# Reading a minibinder interface on WcaF

The target is the bacterial colanic acid biosynthesis acetyltransferase WcaF.

Target sequence: MEIVDTFAYPSFSLRNRLTRVLWNICCLLFFRYTPIPLHGWRSFMLRLFGAKVGKGVHVYPRVKIWGPWNLDLGDQCGIGNGAILYSQAMITIGERAIISQGSHICTGTHDYTKKENPLVTAPISIGAMAWVAAESFVHPGVTIGEGCVVGARSVVTKDLPEWTVCAGHPCKVIKERVMSGNAIAESI

Starting binder sequence: MKHFSKAQIDNWRKNIPDDKVETLKFMAEREGGSLSEDQVREALVIEGVPELNPDFDIDAFLANN

The two are predicted to dock like this:
Amino acid sequence: MEIVDTFAYPSFSLRNRLTRVLWNICCLLFFRYTPIPLHGWRSFMLRLFGAKVGKGVHVYPRVKIWGPWNLDLGDQCGIGNGAILYSQAMITIGERAIISQGSHICTGTHDYTKKENPLVTAPISIGAMAWVAAESFVHPGVTIGEGCVVGARSVVTKDLPEWTVCAGHPCKVIKERVMSGNAIAESI
Amino acid sequence: MKHFSKAQIDNWRKNIPDDKVETLKFMAEREGGSLSEDQVREALVIEGVPELNPDFDIDAFLANN
Repeated sequence: MEIVDTFAYPSFSLRNRLTRVLWNICCLLFFRYTPIPLHGWRSFMLRLFGAKVGKGVHVYPRVKIWGPWNLDLGDQCGIGNGAILYSQAMITIGERAIISQGSHICTGTHDYTKKENPLVTAPISIGAMAWVAAESFVHPGVTIGEGCVVGARSVVTKDLPEWTVCAGHPCKVIKERVMSGNAIAESI
Repeated sequence: MKHFSKAQIDNWRKNIPDDKVETLKFMAEREGGSLSEDQVREALVIEGVPELNPDFDIDAFLANN
């Protein structure tokens, strides 16, 4: 892993920094203040900037996105207003997953144990049908399993198993998830 | 089973925070235009509505809407 001294050099390429400037300007002009029902338009804008965006995806206008080129958004997932997709590394959100308002999906941090204070990034994967409830924080490199519920205002520091309900600071498994619509499937 | 349309859910802005209403409307659209009472109850619990307002009675609210 190459260490970049963030006190002497930029952590990202010139091309990346210029593309981010372009994205930020276009976001201000054509994304952030659009009417809520224009989900298709916002999905189109993200695709123009390199995101993979599935069908029926709802990304609300006040979602903050570091770089759309590092997004893979599955069919019918929803990202609520005020969520932060801090996509310095890849963020993958599965089919029908929900990221509720104000939640922070954070793929980047700095290693303060080194004098260079280097940027450290790691991808985040949120499984199909997972639900990250409001104002939660997800650390770099975390995988949240399929169908996992992260309770509101949780801090997720480690991977979470599929089909569980988790909450807290740090976020821990509380119980298995029982879906209202899936009760029949579990009894089979 | 009682179902709630996207339009009915939109009228809940008087009782439920706007962002929670938007989540429910998104879910309704995804589920063919409506949500069952059980789906709404689960979503409200997951989003912490009863914890944020202890006087919010989910059962009474759903019965009256």

Every structure and every change in binding here is a computer prediction, not a measurement.

## The face of helix 2

Round 1. What does K20D, a charge reversal early in the binder's helix 2, do?

Prediction: It makes a far poorer predicted binder. K20 only grazes target Q101 and A134, yet the variant cannot be placed reliably on WcaF. Such light contacts do not explain the loss.

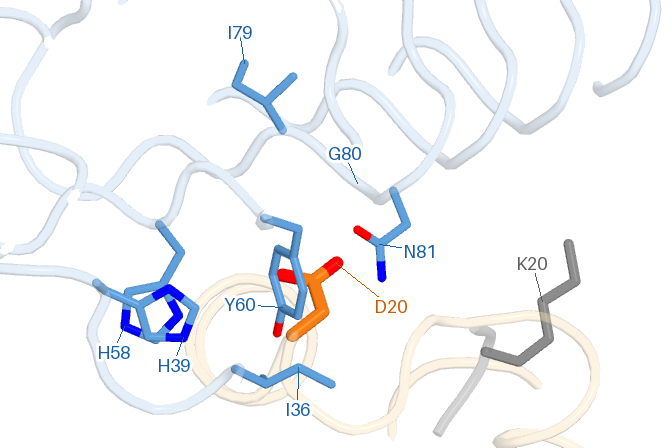
K20D overlaid on the parent's pose near target H58, Y60 and N81, with the old side chain gray, the new orange and target residues blue. These views use one predicted model apiece and draw its polar contacts as dashes; only those that persist from model to model count as bonds in the text.

Round 2. How about D19N+T23L, one helical turn apart?

Prediction: This is a better predicted binder and becomes the parent sequence. N19 rests against target Q101, as D19 does. Where T23 merely brushes target I98 and W131, L23 settles onto I98. Added hydrophobic packing is a plausible cause, though neither mutation is tested alone.

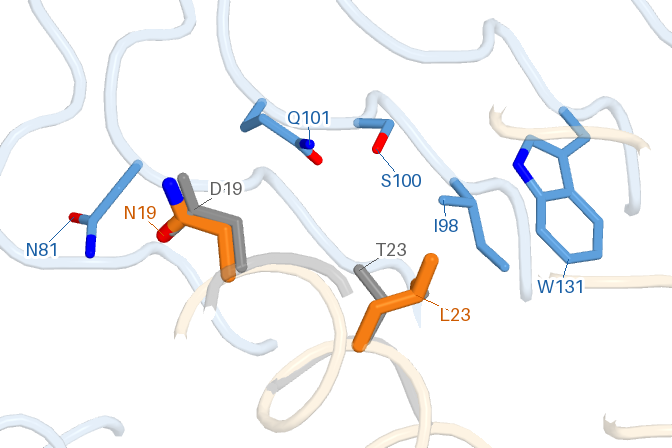
D19N+T23L beside target I98, Q101 and W131.

Round 3. Can the middle of helix 2 take a smaller, more polar ring, F26H?

Prediction: A far poorer predicted binder results. F26 lies against target H58, C77 and G78, and with histidine no dependable binding mode emerges. This parent may rely on the phenyl ring's packing.

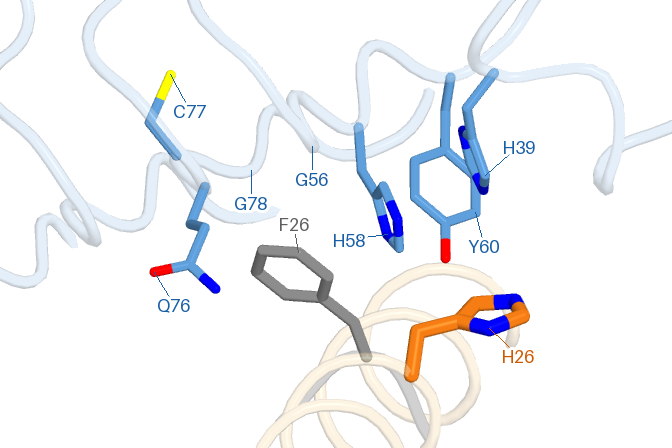
F26H near target H58, C77 and G78.

Round 4. What if position 20 turns hydrophobic, with K20L?

Prediction: The variant is a better predicted binder, so L20 stays. Lysine's faint touch on target Q101 and A134 gives way to no lasting contact, and binder E22 loses a hydrogen bond to target Y60. The contacts leave the gain unexplained, though leucine might steady the helix.

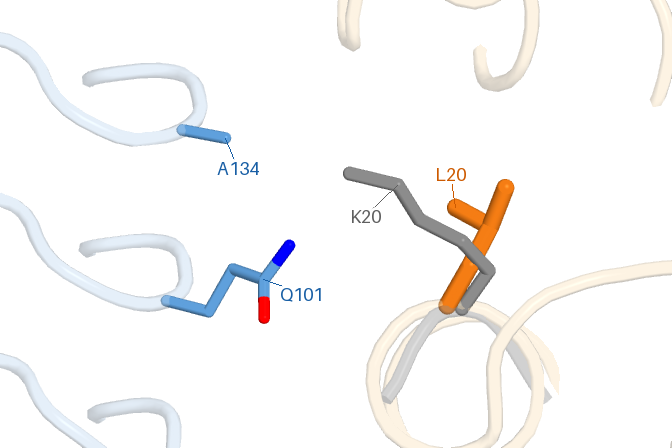
K20L beside target Q101 and A134.

Round 5. How does K14A+N19D+F26H, spanning helices 1 and 2, fare?

Prediction: It is a poorer predicted binder than the parent sequence. Position 14 stays out of regular contact either way. D19 loses asparagine's hydrogen bond to target Q101 but gains a salt bridge to target R62. H26 keeps target H58 while letting go of C77 and G78, which may outweigh the new charge pair.

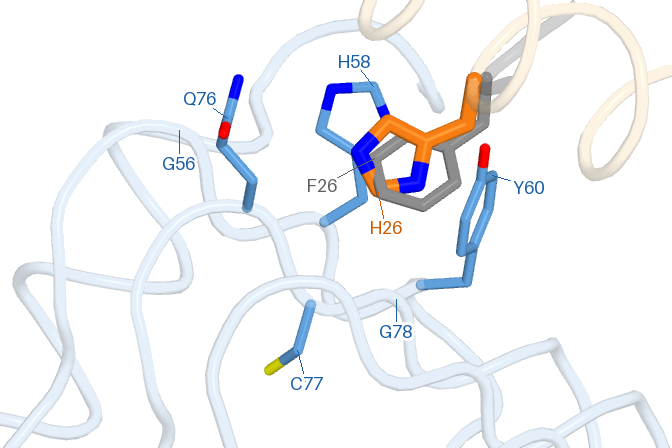
F26H among target H58, Q76, C77 and G78.

## Helix 2 and its neighbours

Round 6. What follows from R30S+E47Y+L52P, in helix 2, helix 3 and a loop?

Prediction: The outcome is a far poorer predicted binder, with no convincing placement. In the parent, R30 hydrogen-bonds to the backbone of target Q76 and R96, E47 bonds to target S100, W131 and A134, and L52 leans on target R153. Disturbing any of these could be responsible.

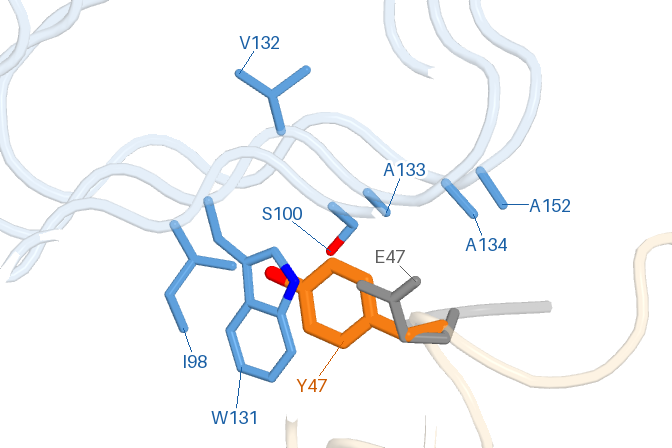
E47Y overlaid on the parent's pose near target S100, W131 and A134.

Round 7. And F26T+E31Y, both on helix 2?

Prediction: This pair gives a far poorer predicted binder, whose position on the target is uncertain. Threonine is probably too small to cover target H58, C77 and G78 as F26 does, and tyrosine lacks the charge for E31's salt bridge to target R96.

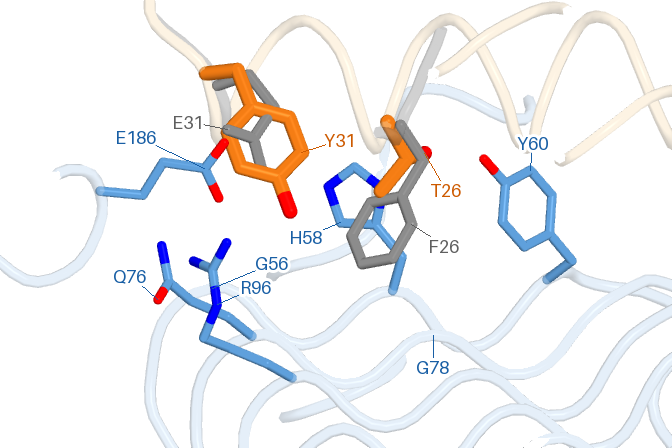
F26T+E31Y overlaid on the parent's pose near target H58, G78 and R96.

Round 8. What do you expect of N19D+F26H+E31D?

Prediction: Together they make a better predicted binder, the new parent sequence. D19 adds the salt bridge to target R62, and the shorter D31 keeps the one to target R96. H26 hydrogen-bonds to target H58 and the backbone of Q76 and G78, which a phenyl ring cannot do. Histidine seems useful when its surroundings let it find polar partners. This design differs from round 5 at both 14 and 31, so D31 alone cannot take the credit.

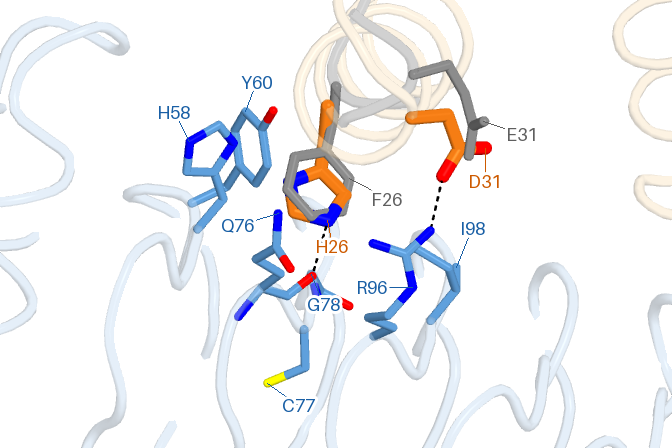
F26H+E31D with target H58, Q76, G78 and R96.

Round 9. Where does L23Q+D31E lead?

Prediction: It leads to a far poorer predicted binder. Q23 still meets target I98 and exchanges leucine's packing on S100 for a hydrogen bond. E31 keeps the bridge to target R96 but lies near the negative target E186. Binder H26 also trades its bonds to the backbone of target Q76 and G78 for one to G56. Repulsion, a more polar position 23 or that rearrangement could each contribute.

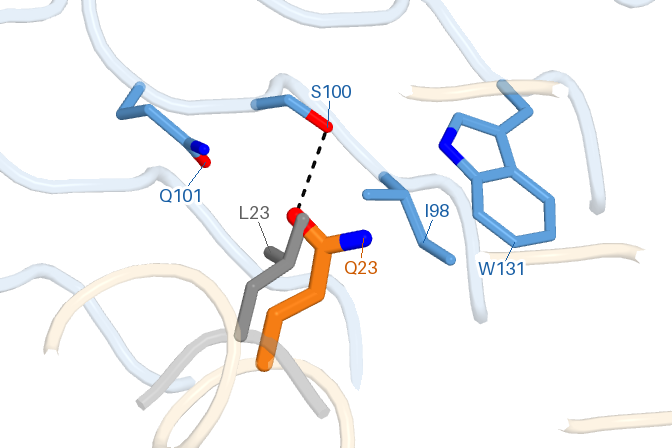
L23Q beside target I98 and S100.

## The amino-terminal loop

Round 10. Does H3Y, near the start of the binder, matter?

Prediction: It yields a far poorer predicted binder. Neither histidine nor tyrosine holds a contact with the target, so the interface offers no explanation.

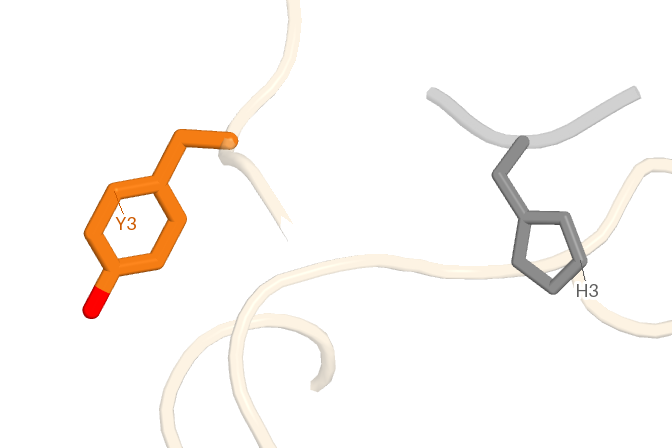
H3Y with the old binder overlaid on the new pose, and no target residue near enough to draw.

## Along helices 2 and 3

Round 11. What happens with L23Q+R30M+A60E, the last in helix 4?

Prediction: The trio is a far poorer predicted binder. Q23 again swaps packing on target S100 for a hydrogen bond, and position 60 has no steady partner before or after. M30 preserves arginine's packing on target Q76, R96 and I98 but not its hydrogen bonds. Binder D31 loses its salt bridge and H26 loses target G78, suggesting that these contacts support one another.

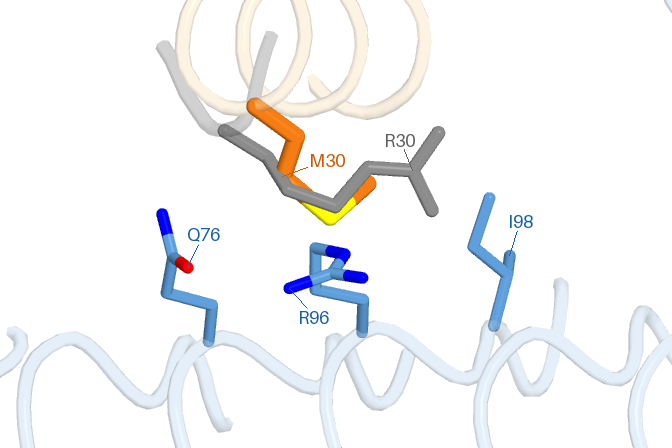
R30M against target Q76, R96 and I98.

Round 12. What is the effect of removing a helix 2 charge with E22L?

Prediction: It gives a comparable predicted binder, and the parent sequence stands. Like glutamate, leucine lies against target I36 and Y60 and bonds to Y60 through its own backbone. The charge appears dispensable.

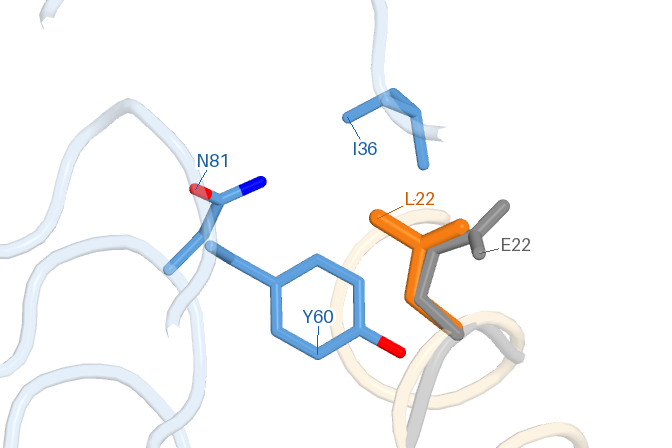
E22L beside target I36 and Y60.

Round 13. How do two branched side chains, E47I+L52V, suit helix 3 and the loop?

Prediction: They produce a far poorer predicted binder, without a trustworthy complex. Isoleucine cannot reproduce E47's side-chain hydrogen bonds to target S100, W131 and the A134 backbone, and valine may fall short of target R153, which L52 reaches. The two effects cannot be separated.

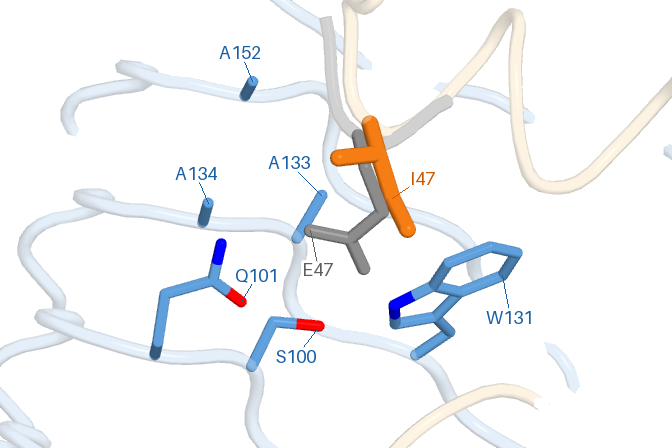
E47I near target S100, W131 and A134.

Round 14. Suppose position 30 stays polar but turns neutral, with R30Q?

Prediction: The design becomes a far poorer predicted binder. Q30 ends the like-charge pairing with target R96 and still bonds to its backbone, but loses arginine's packing on target Q76 and R96. Binder E22 also slips off target I36. Arginine's length may help seat the whole helix.

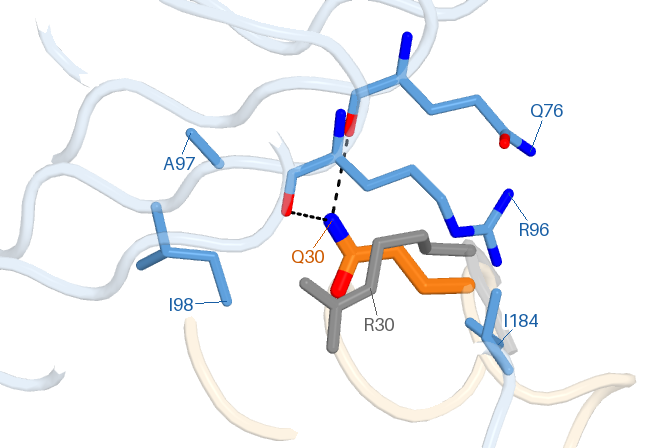
R30Q among target Q76, R96 and I98.

Round 15. What about L20D+D31E, at opposite ends of helix 2?

Prediction: Against the parent sequence, this is a far poorer predicted binder. D20 hydrogen-bonds to target Q101, which L20 only skims, and E31 retains the bridge to target R96. However, binder E22 loses target I36 and its backbone bond to Y60, and binder H26 loses its bond to target G78. One added bond apparently does not repay losses elsewhere.

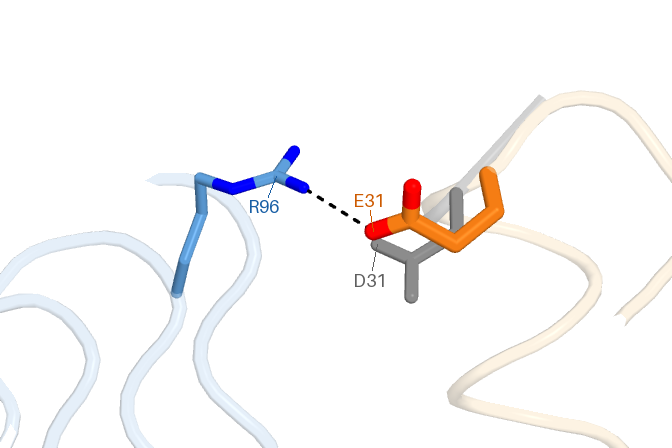
D31E beside target R96.

## The whole interface

The best design comes from round 8. It carries K20L+T23L+F26H+E31D, with position 19 back to aspartate, and is a far better predicted binder than the start, with a confidently modelled interface.

Final sequence: MKHFSKAQIDNWRKNIPDDLVELLKHMAERDGGSLSEDQVREALVIEGVPELNPDFDIDAFLANN

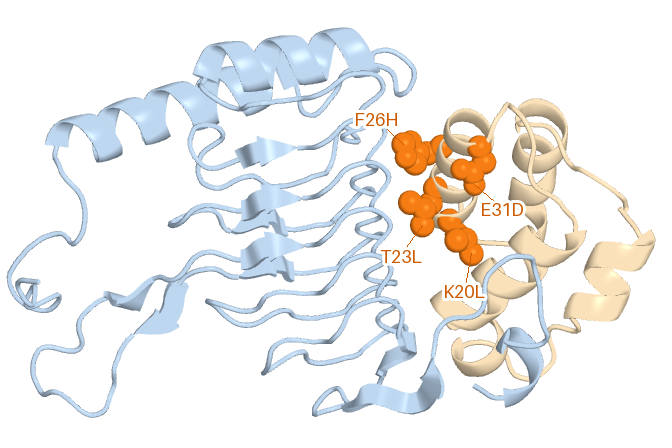
The final complex, with the target pale blue, the binder pale orange and side chains that differ from the start as orange spheres.

What does WcaF want from a binder? The predictions favor an acid at each end of helix 2: D19 for target R62 and the short D31 for target R96. Between them, hydrophobic L23 and M27 cover target I98, and the long R30 supplies both packing and hydrogen bonds. Position 26 suits a ring, with histidine favored only where it also bonds to the target backbone at Q76 and G78. Position 20 prefers leucine, while 22 accepts glutamate or leucine.

On helix 3, binder A43, I46 and the hydrogen-bonding E47 gather around target W131, and the loop's L52 meets target R153. The predictions disfavor aspartate at 20, tyrosine at 3 and glutamine at 30. They also disfavor glutamine at 23 and replacing E47 and L52, although that evidence comes only from combined mutations.